Researcher: The target is an HPt domain-containing protein, with this sequence: MGDEKHLSIIRTSYLRDLQIQFQKEVTELIDIYLHDAKRKIANLHKALLDANYANYIGAVRELRLRSVDVGAIQFSYRCLQLEIAVQEMRLEFIKELTSLLESEFVAVQLALEHLKASKSQKGSYLIKEYS

The starting binder is a nanobody: QVQLVESGGGLVRTGGSLRLSCAASGSDTFFFTFKWYRQAPGLQREWIATIFSDNLPFYASSVEGRFTGSRENEETVYLYLNNLEPEDTAVYYCEVNDLFLDKTYWGQGTQVTVSS

Co-folded model of the target and the binder:
Amino acid sequence: MGDEKHLSIIRTSYLRDLQIQFQKEVTELIDIYLHDAKRKIANLHKALLDANYANYIGAVRELRLRSVDVGAIQFSYRCLQLEIAVQEMRLEFIKELTSLLESEFVAVQLALEHLKASKSQKGSYLIKEYS
Amino acid sequence: QVQLVESGGGLVRTGGSLRLSCAASGSDTFFFTFKWYRQAPGLQREWIATIFSDNLPFYASSVEGRFTGSRENEETVYLYLNNLEPEDTAVYYCEVNDLFLDKTYWGQGTQVTVSS
Repeated sequence: MGDEKHLSIIRTSYLRDLQIQFQKEVTELIDIYLHDAKRKIANLHKALLDANYANYIGAVRELRLRSVDVGAIQFSYRCLQLEIAVQEMRLEFIKELTSLLESEFVAVQLALEHLKASKSQKGSYLIKEYS
Repeated sequence: QVQLVESGGGLVRTGGSLRLSCAASGSDTFFFTFKWYRQAPGLQREWIATIFSDNLPFYASSVEGRFTGSRENEETVYLYLNNLEPEDTAVYYCEVNDLFLDKTYWGQGTQVTVSS
């Protein structure tokens, strides 16, 4: 009970809003996000290996913004933490927080793939109940 | 439209302690990030602490070990100031950052004065 929405891996209302804004199917929006997010995570790793924190903060900021778009709000907050860690020169936290971000992205990807499978069945719960 | 109220400042002797609080209201307050800054007379504003929703705190080296931040709930954070010294005299400000926007919100500050 209570406000459990901040604990969900994906806030699905964000996907509905995104679908309306871009007039695309939700499965296409998920595919675009997952493709781009994997690339951005690879960019974080490269920037970290190169000690290029300017590129690191840029890549993690973009990952945060795109993750808000699809409703991955807790994951987006992890991105914000990393952003702030660089901004505040707390670089000693970045390795551990990046590892947490990577494990949390696995959960985001699994949740989005599950939603793709549910949506390919044509929003069955609402339609079944009313039809 | 975040509203911020800082409180808990005052006059204290060297070695004393204070608890500052920052209360913020708005939507989705769970994902607020709270920061504390201070500004001493004639100096630039100095970042001193950041408190995340998962209670992870970051501290500036100037206060680490003496100041402790904690999140009471989604809307309120405390900053415990211990072993205060005259150089800690400043106006202490709370800043709130909203996850969804590049917006920051500031309070009016609370005065801390440490006498020798």

Where does it sit?

Modeller: On a mostly helical surface that includes target Y77, L80 and I84, with charged R11, R64, E88 and R90 around them. Numbering is sequential along each chain, not by an antibody scheme. All structures and binding outcomes here are computed estimates, and none has been measured.

Researcher: Binder T33, in CDR1, hydrogen-bonds to target Y77. What does T33->V do to binding?

Modeller: It impairs predicted binding, so the starting design remains our reference, the best so far. The mutant cannot be placed reliably, and the lost hydroxyl is only a possible cause.

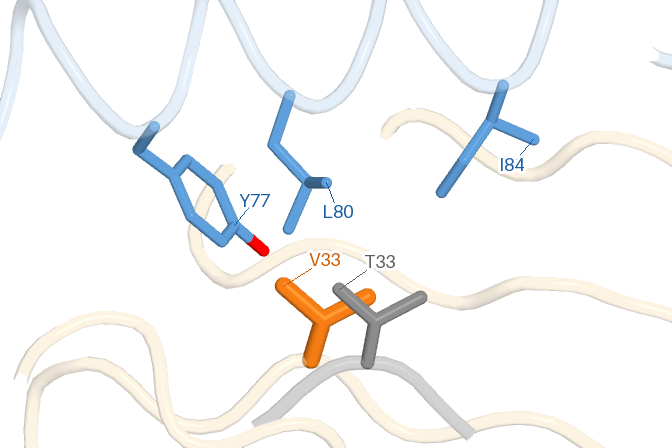
T33->V beside target Y77, L80 and I84, with the old side chain gray, the new one orange and target residues blue. Throughout, dashed lines are the polar contacts of just the one model drawn; the text counts only contacts that most of the models share.

Researcher: In CDR3, N97 has no steady contact and F100 rests on target V68. Predict the effect of N97->I/F100->I on complex formation.

Modeller: It is predicted to be strongly favoured, and this mutant becomes the reference. I97 grazes target L80 and I84, and I100 meets target I73. Binder D102 gains contact with target L65, while binder L99 loses a backbone hydrogen bond to target R64. The isoleucines probably suit this nonpolar surface, though neither can be credited alone.

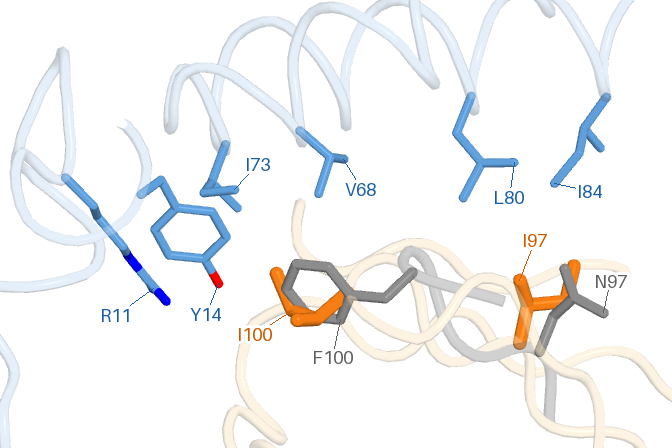
N97->I/F100->I with target V68, I73, L80 and I84.

Researcher: T33 bonds to target Y77, and I100 touches target I73. What is the net effect of T33->N/I100->P?

Modeller: A large predicted loss, with no dependable pose. Proline may distort CDR3, or asparagine may fit poorly beside the tyrosine.

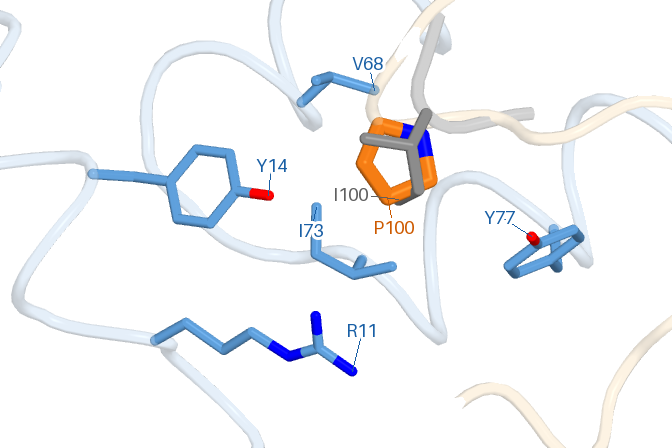
I100->P near target V68, I73 and Y77.

Researcher: D54, in CDR2, hydrogen-bonds to target Q81. Does D54->H bind more poorly, as my colleague thinks?

Modeller: No, predicted binding is comparable, and the reference stays. H54 lies against target R66 in a different pose, so this says little about histidine at the original site.

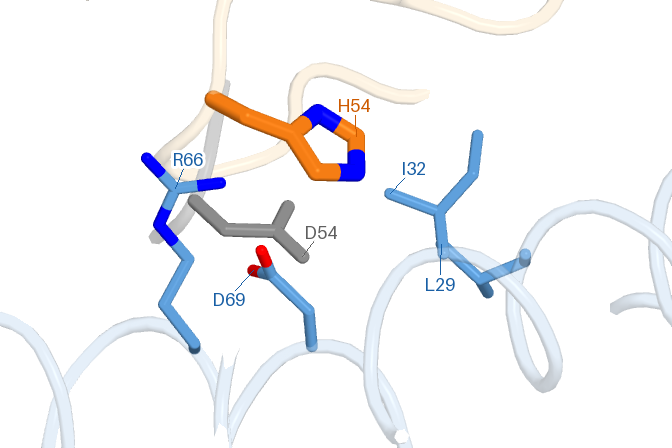
D54->H near target R66 and D69, with the old binder laid onto the new pose.

Researcher: K103, in CDR3, has no steady target contact. Is binding preserved, improved or reduced following K103->R?

Modeller: Improved, in the prediction, and R103 joins the reference. It finds no steady partner either, and binder L99 loses contact with target V68. The contacts do not explain the gain.

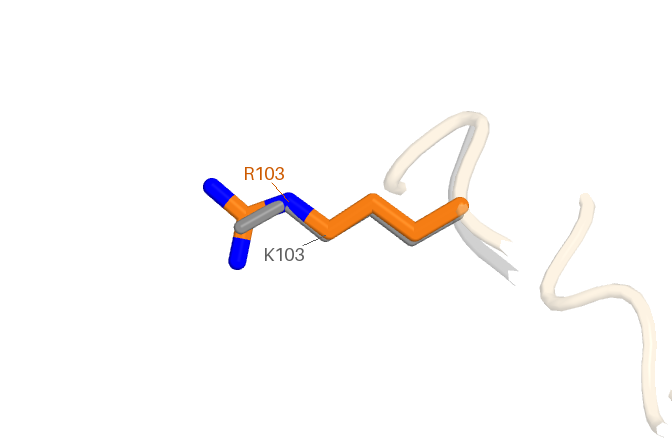
K103->R, with no target residue close enough to draw.

Researcher: D54 still bonds to target Q81. Explain what D54->V does.

Modeller: It leaves computed binding about unchanged, so D54 stays. The pose again differs, with V54 touching target R66 and making a backbone hydrogen bond to target D69. That arrangement may offset the lost bond.

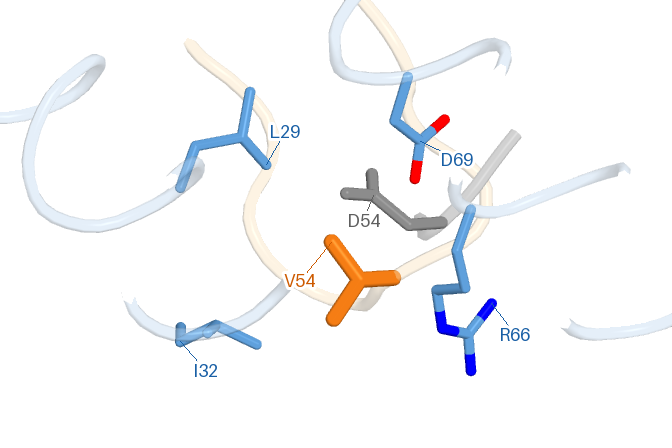
D54->V near target R66 and D69, with the old binder superimposed on the new pose.

Researcher: D28, in CDR1, forms a salt bridge with target R11, and L99, in CDR3, nestles against target R64, S76, Y77 and L80. How should D28->S/L99->G affect complex formation?

Modeller: It is predicted to be strongly disfavoured. S28 has no steady partner, and G99 makes only a backbone hydrogen bond to target R64. Binder D102 gains a salt bridge to target R61, but binder F31 loses target H6 and Q74, and T33 its bond to target Y77. Removing both a charge and a nonpolar side chain plausibly loosens their neighbours.

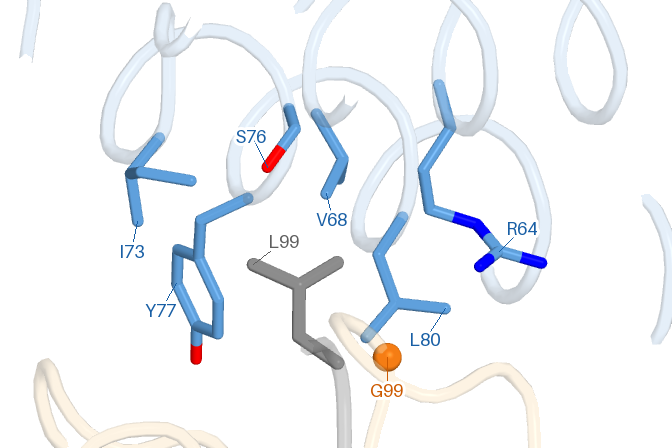
L99->G among target R64, S76, Y77 and L80.

Researcher: I97 now rests against target L80. What is the net effect of I97->P?

Modeller: A large loss in modelled binding, with no trustworthy placement. Proline lacks a backbone NH and restricts the chain, which may disturb the base of CDR3.

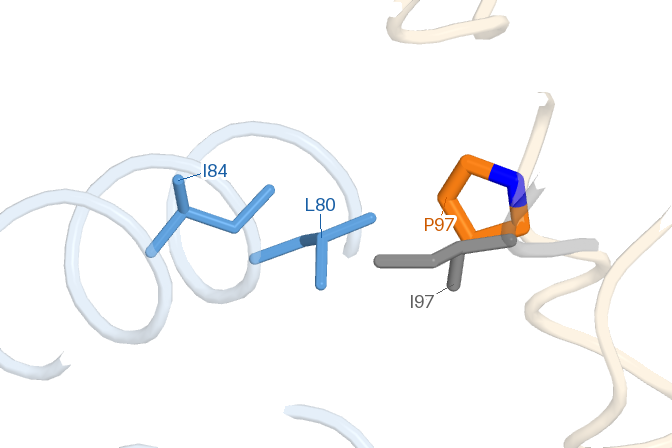
I97->P beside target L80 and I84.

Researcher: F58, in CDR2, covers target I84, A85, R90 and F93. Binder D102 forms a salt bridge with target R64 and touches L65. My colleague expects F58->L/D102->N to bind more poorly. Do you agree?

Modeller: Yes, predicted binding is much weaker. L58 keeps only target A85 and F93. N102 still touches target L65 but holds R64 by a hydrogen bond instead. Binder W47 and E64 gain contacts with target R90, and T50 with target I84, without making up the difference. The smaller side chain, the lost charge or both may be responsible.

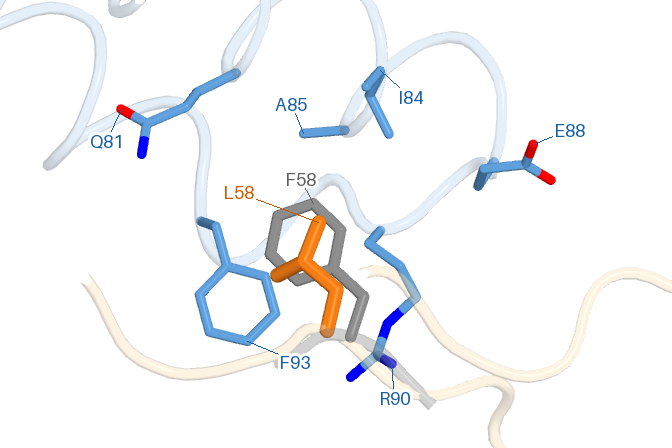
F58->L with target I84, A85, R90 and F93.

Researcher: L56, in CDR2, only brushes target Q81 and F93. Is binding preserved, improved or reduced by L56->V?

Modeller: Greatly reduced, by prediction, and the pose is uncertain. Such light contacts hardly explain that, though a shorter, beta-branched residue might reshape the loop.

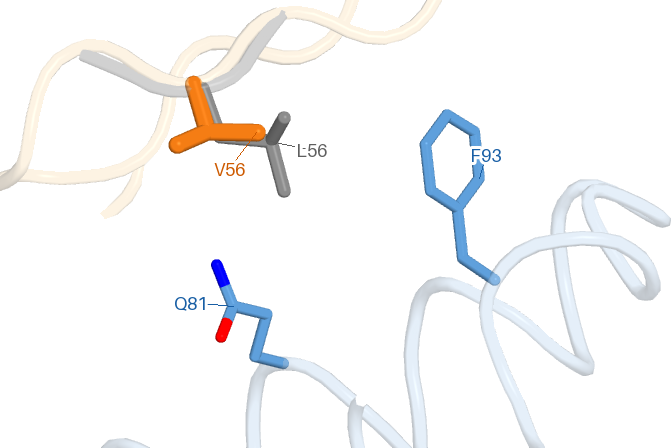
L56->V near target Q81 and F93, with the mutant laid onto the earlier pose.

Researcher: What does F58->D do, replacing the ring against target I84, A85, R90 and F93?

Modeller: It severely impairs predicted binding, and no convincing pose emerges. Burying a carboxylate on this largely nonpolar patch is probably costly, even with an arginine nearby.

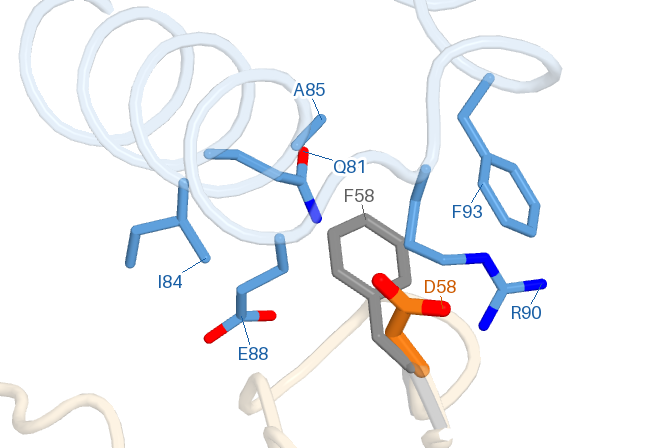
F58->D near target I84, A85, R90 and F93, with the mutant laid onto the earlier pose.

Researcher: L99 contacts target R64, S76, Y77 and L80. What do you predict for complex formation with L99->R?

Modeller: It is expected to be heavily disfavoured. The placement is unreliable, but arginine would likely bring positive charge near target R64 while spoiling the nonpolar fit.

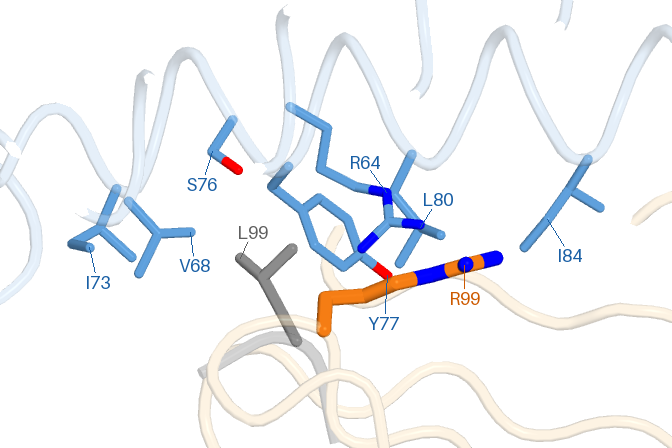
L99->R among target R64, S76, Y77 and L80, with the mutant superimposed on the earlier pose.

Researcher: D28 pairs with target R11. S53, in CDR2, lies against target Y77 and makes a backbone hydrogen bond to it. What is the net effect of D28->P/S53->L?

Modeller: A large computed loss, without a credible pose. The missing charge, a stiffened CDR1 or crowding beside the tyrosine could each contribute.

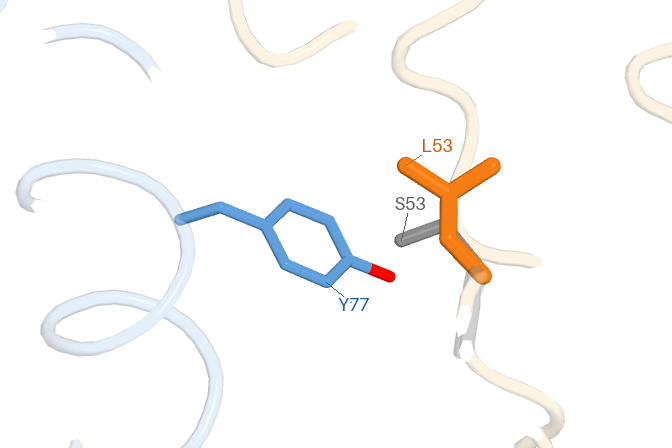
S53->L beside target Y77.

Researcher: F52, in CDR2, sits on target Y77, Q81 and I84. Is my colleague right that F52->I binds more poorly?

Modeller: Yes, far more poorly in the prediction. Its contacts cannot be assigned, but isoleucine probably cannot replace the ring's broad, flat face.

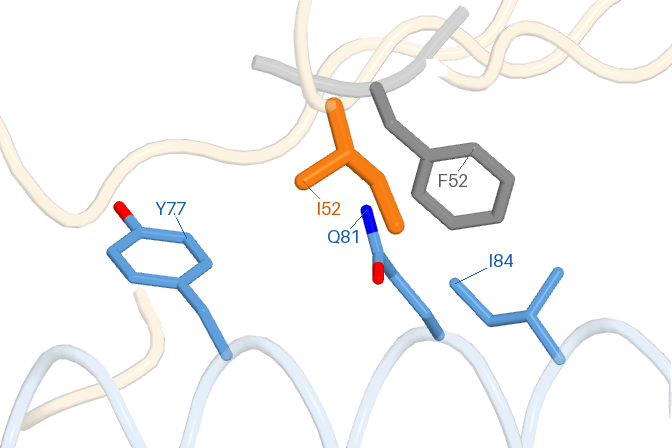
F52->I with target Y77, Q81 and I84.

Researcher: F31, in CDR1, touches target H6, I73, Q74 and Y77. Does F31->H preserve, improve or reduce binding?

Modeller: It sharply reduces modelled binding. H31 merely grazes target Y77, although binder D54 gains a salt bridge to target R78. The smaller, more polar ring seems unable to fill this space.

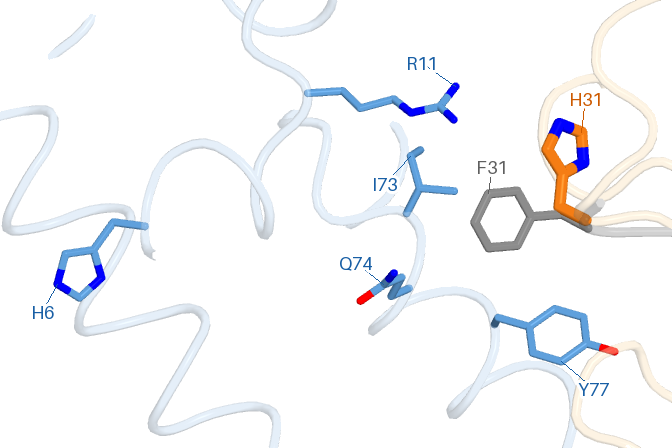
F31->H among target H6, I73, Q74 and Y77.

Researcher: T33 still hydrogen-bonds to target Y77. Explain what T33->V does in the present reference.

Modeller: It enhances predicted binding and is carried forward. V33 fits against target Y77, L80 and I84. Binder F32 gains a backbone hydrogen bond to target Y77, and binder D54 and E64 gain salt bridges to target R78 and R90, while D102 leaves target L65. This same substitution hurt before I97, I100 and R103 were present. Perhaps I97, which also touches target L80, creates nonpolar surroundings that suit valine.

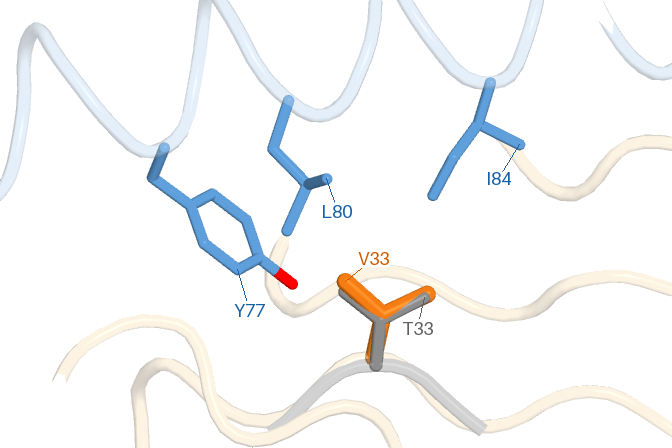
T33->V with target Y77, L80 and I84.

Researcher: F30, in CDR1, leans on target H6. Predict how F30->V affects complex formation.

Modeller: It is predicted to be essentially unaffected, so the reference keeps F30. V30 still reaches target H6, and binder L99 adds contact with target I73. The ring appears dispensable here.

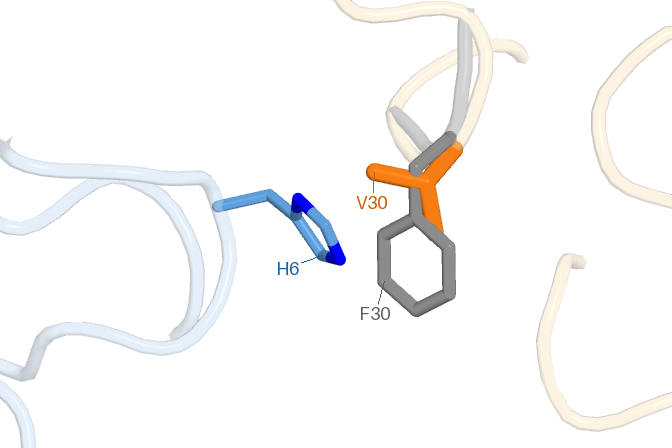
F30->V beside target H6.

Researcher: D28 now forms salt bridges with target K5 and R11, and S53 still contacts target Y77. What is the net effect of D28->Y/S53->W?

Modeller: A large loss in predicted binding. Y28 has no steady partner, whereas W53 retains both the backbone bond and the packing with target Y77. Binder F31 trades target Q74 for R11. The lost salt bridges are a plausible cause, but tryptophan's bulk cannot be excluded.

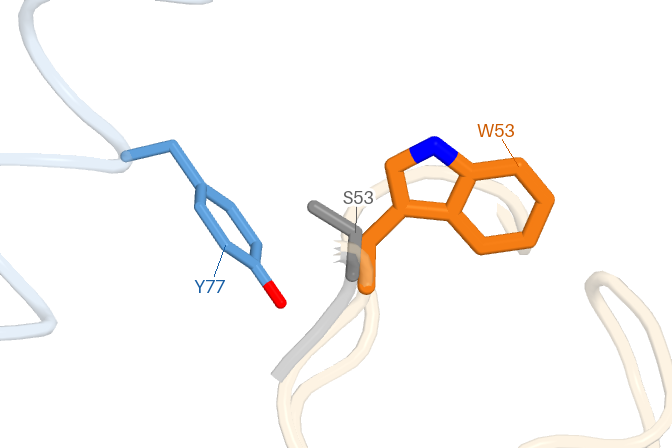
S53->W beside target Y77.

Researcher: Which design is best overall?

Modeller: The one carrying T33->V/N97->I/F100->I/K103->R. It is predicted to bind far better than the start, with a confidently modelled interface: QVQLVESGGGLVRTGGSLRLSCAASGSDTFFFVFKWYRQAPGLQREWIATIFSDNLPFYASSVEGRFTGSRENEETVYLYLNNLEPEDTAVYYCEVIDLILDRTYWGQGTQVTVSS

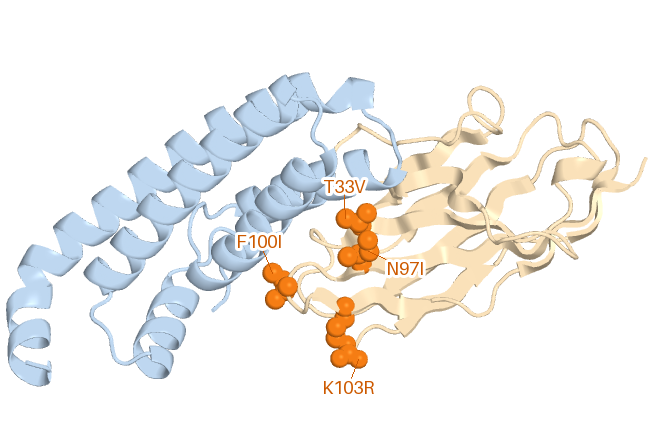
The final complex, with the target pale blue, the binder pale orange and side chains that differ from the start as orange spheres.

Researcher: What does this target want from a binder?

Modeller: The predictions favour nonpolar cover over target I73, Y77, L80, I84 and F93. On the binder, that means phenylalanine at 31, 52 and 58, leucine at 56 and 99, isoleucines at 97 and 100 taken together and, in that setting, valine at 33. Arginine at 103 is favoured for no evident reason.

Around this core, the favoured design pairs charges: binder D28 with target K5 and R11, K35 with target E88, D54 with target R78, E64 with target R90, and D102 with target R64. Support for D28 and D102 comes only from double substitutions, and positions 30 and 54 tolerate the changes tried, the latter with a different pose.

The predictions argue against shrinking the core side chains, putting charge at binder 58 or 99, and placing proline at 97 or, less certainly, at 28 or 100.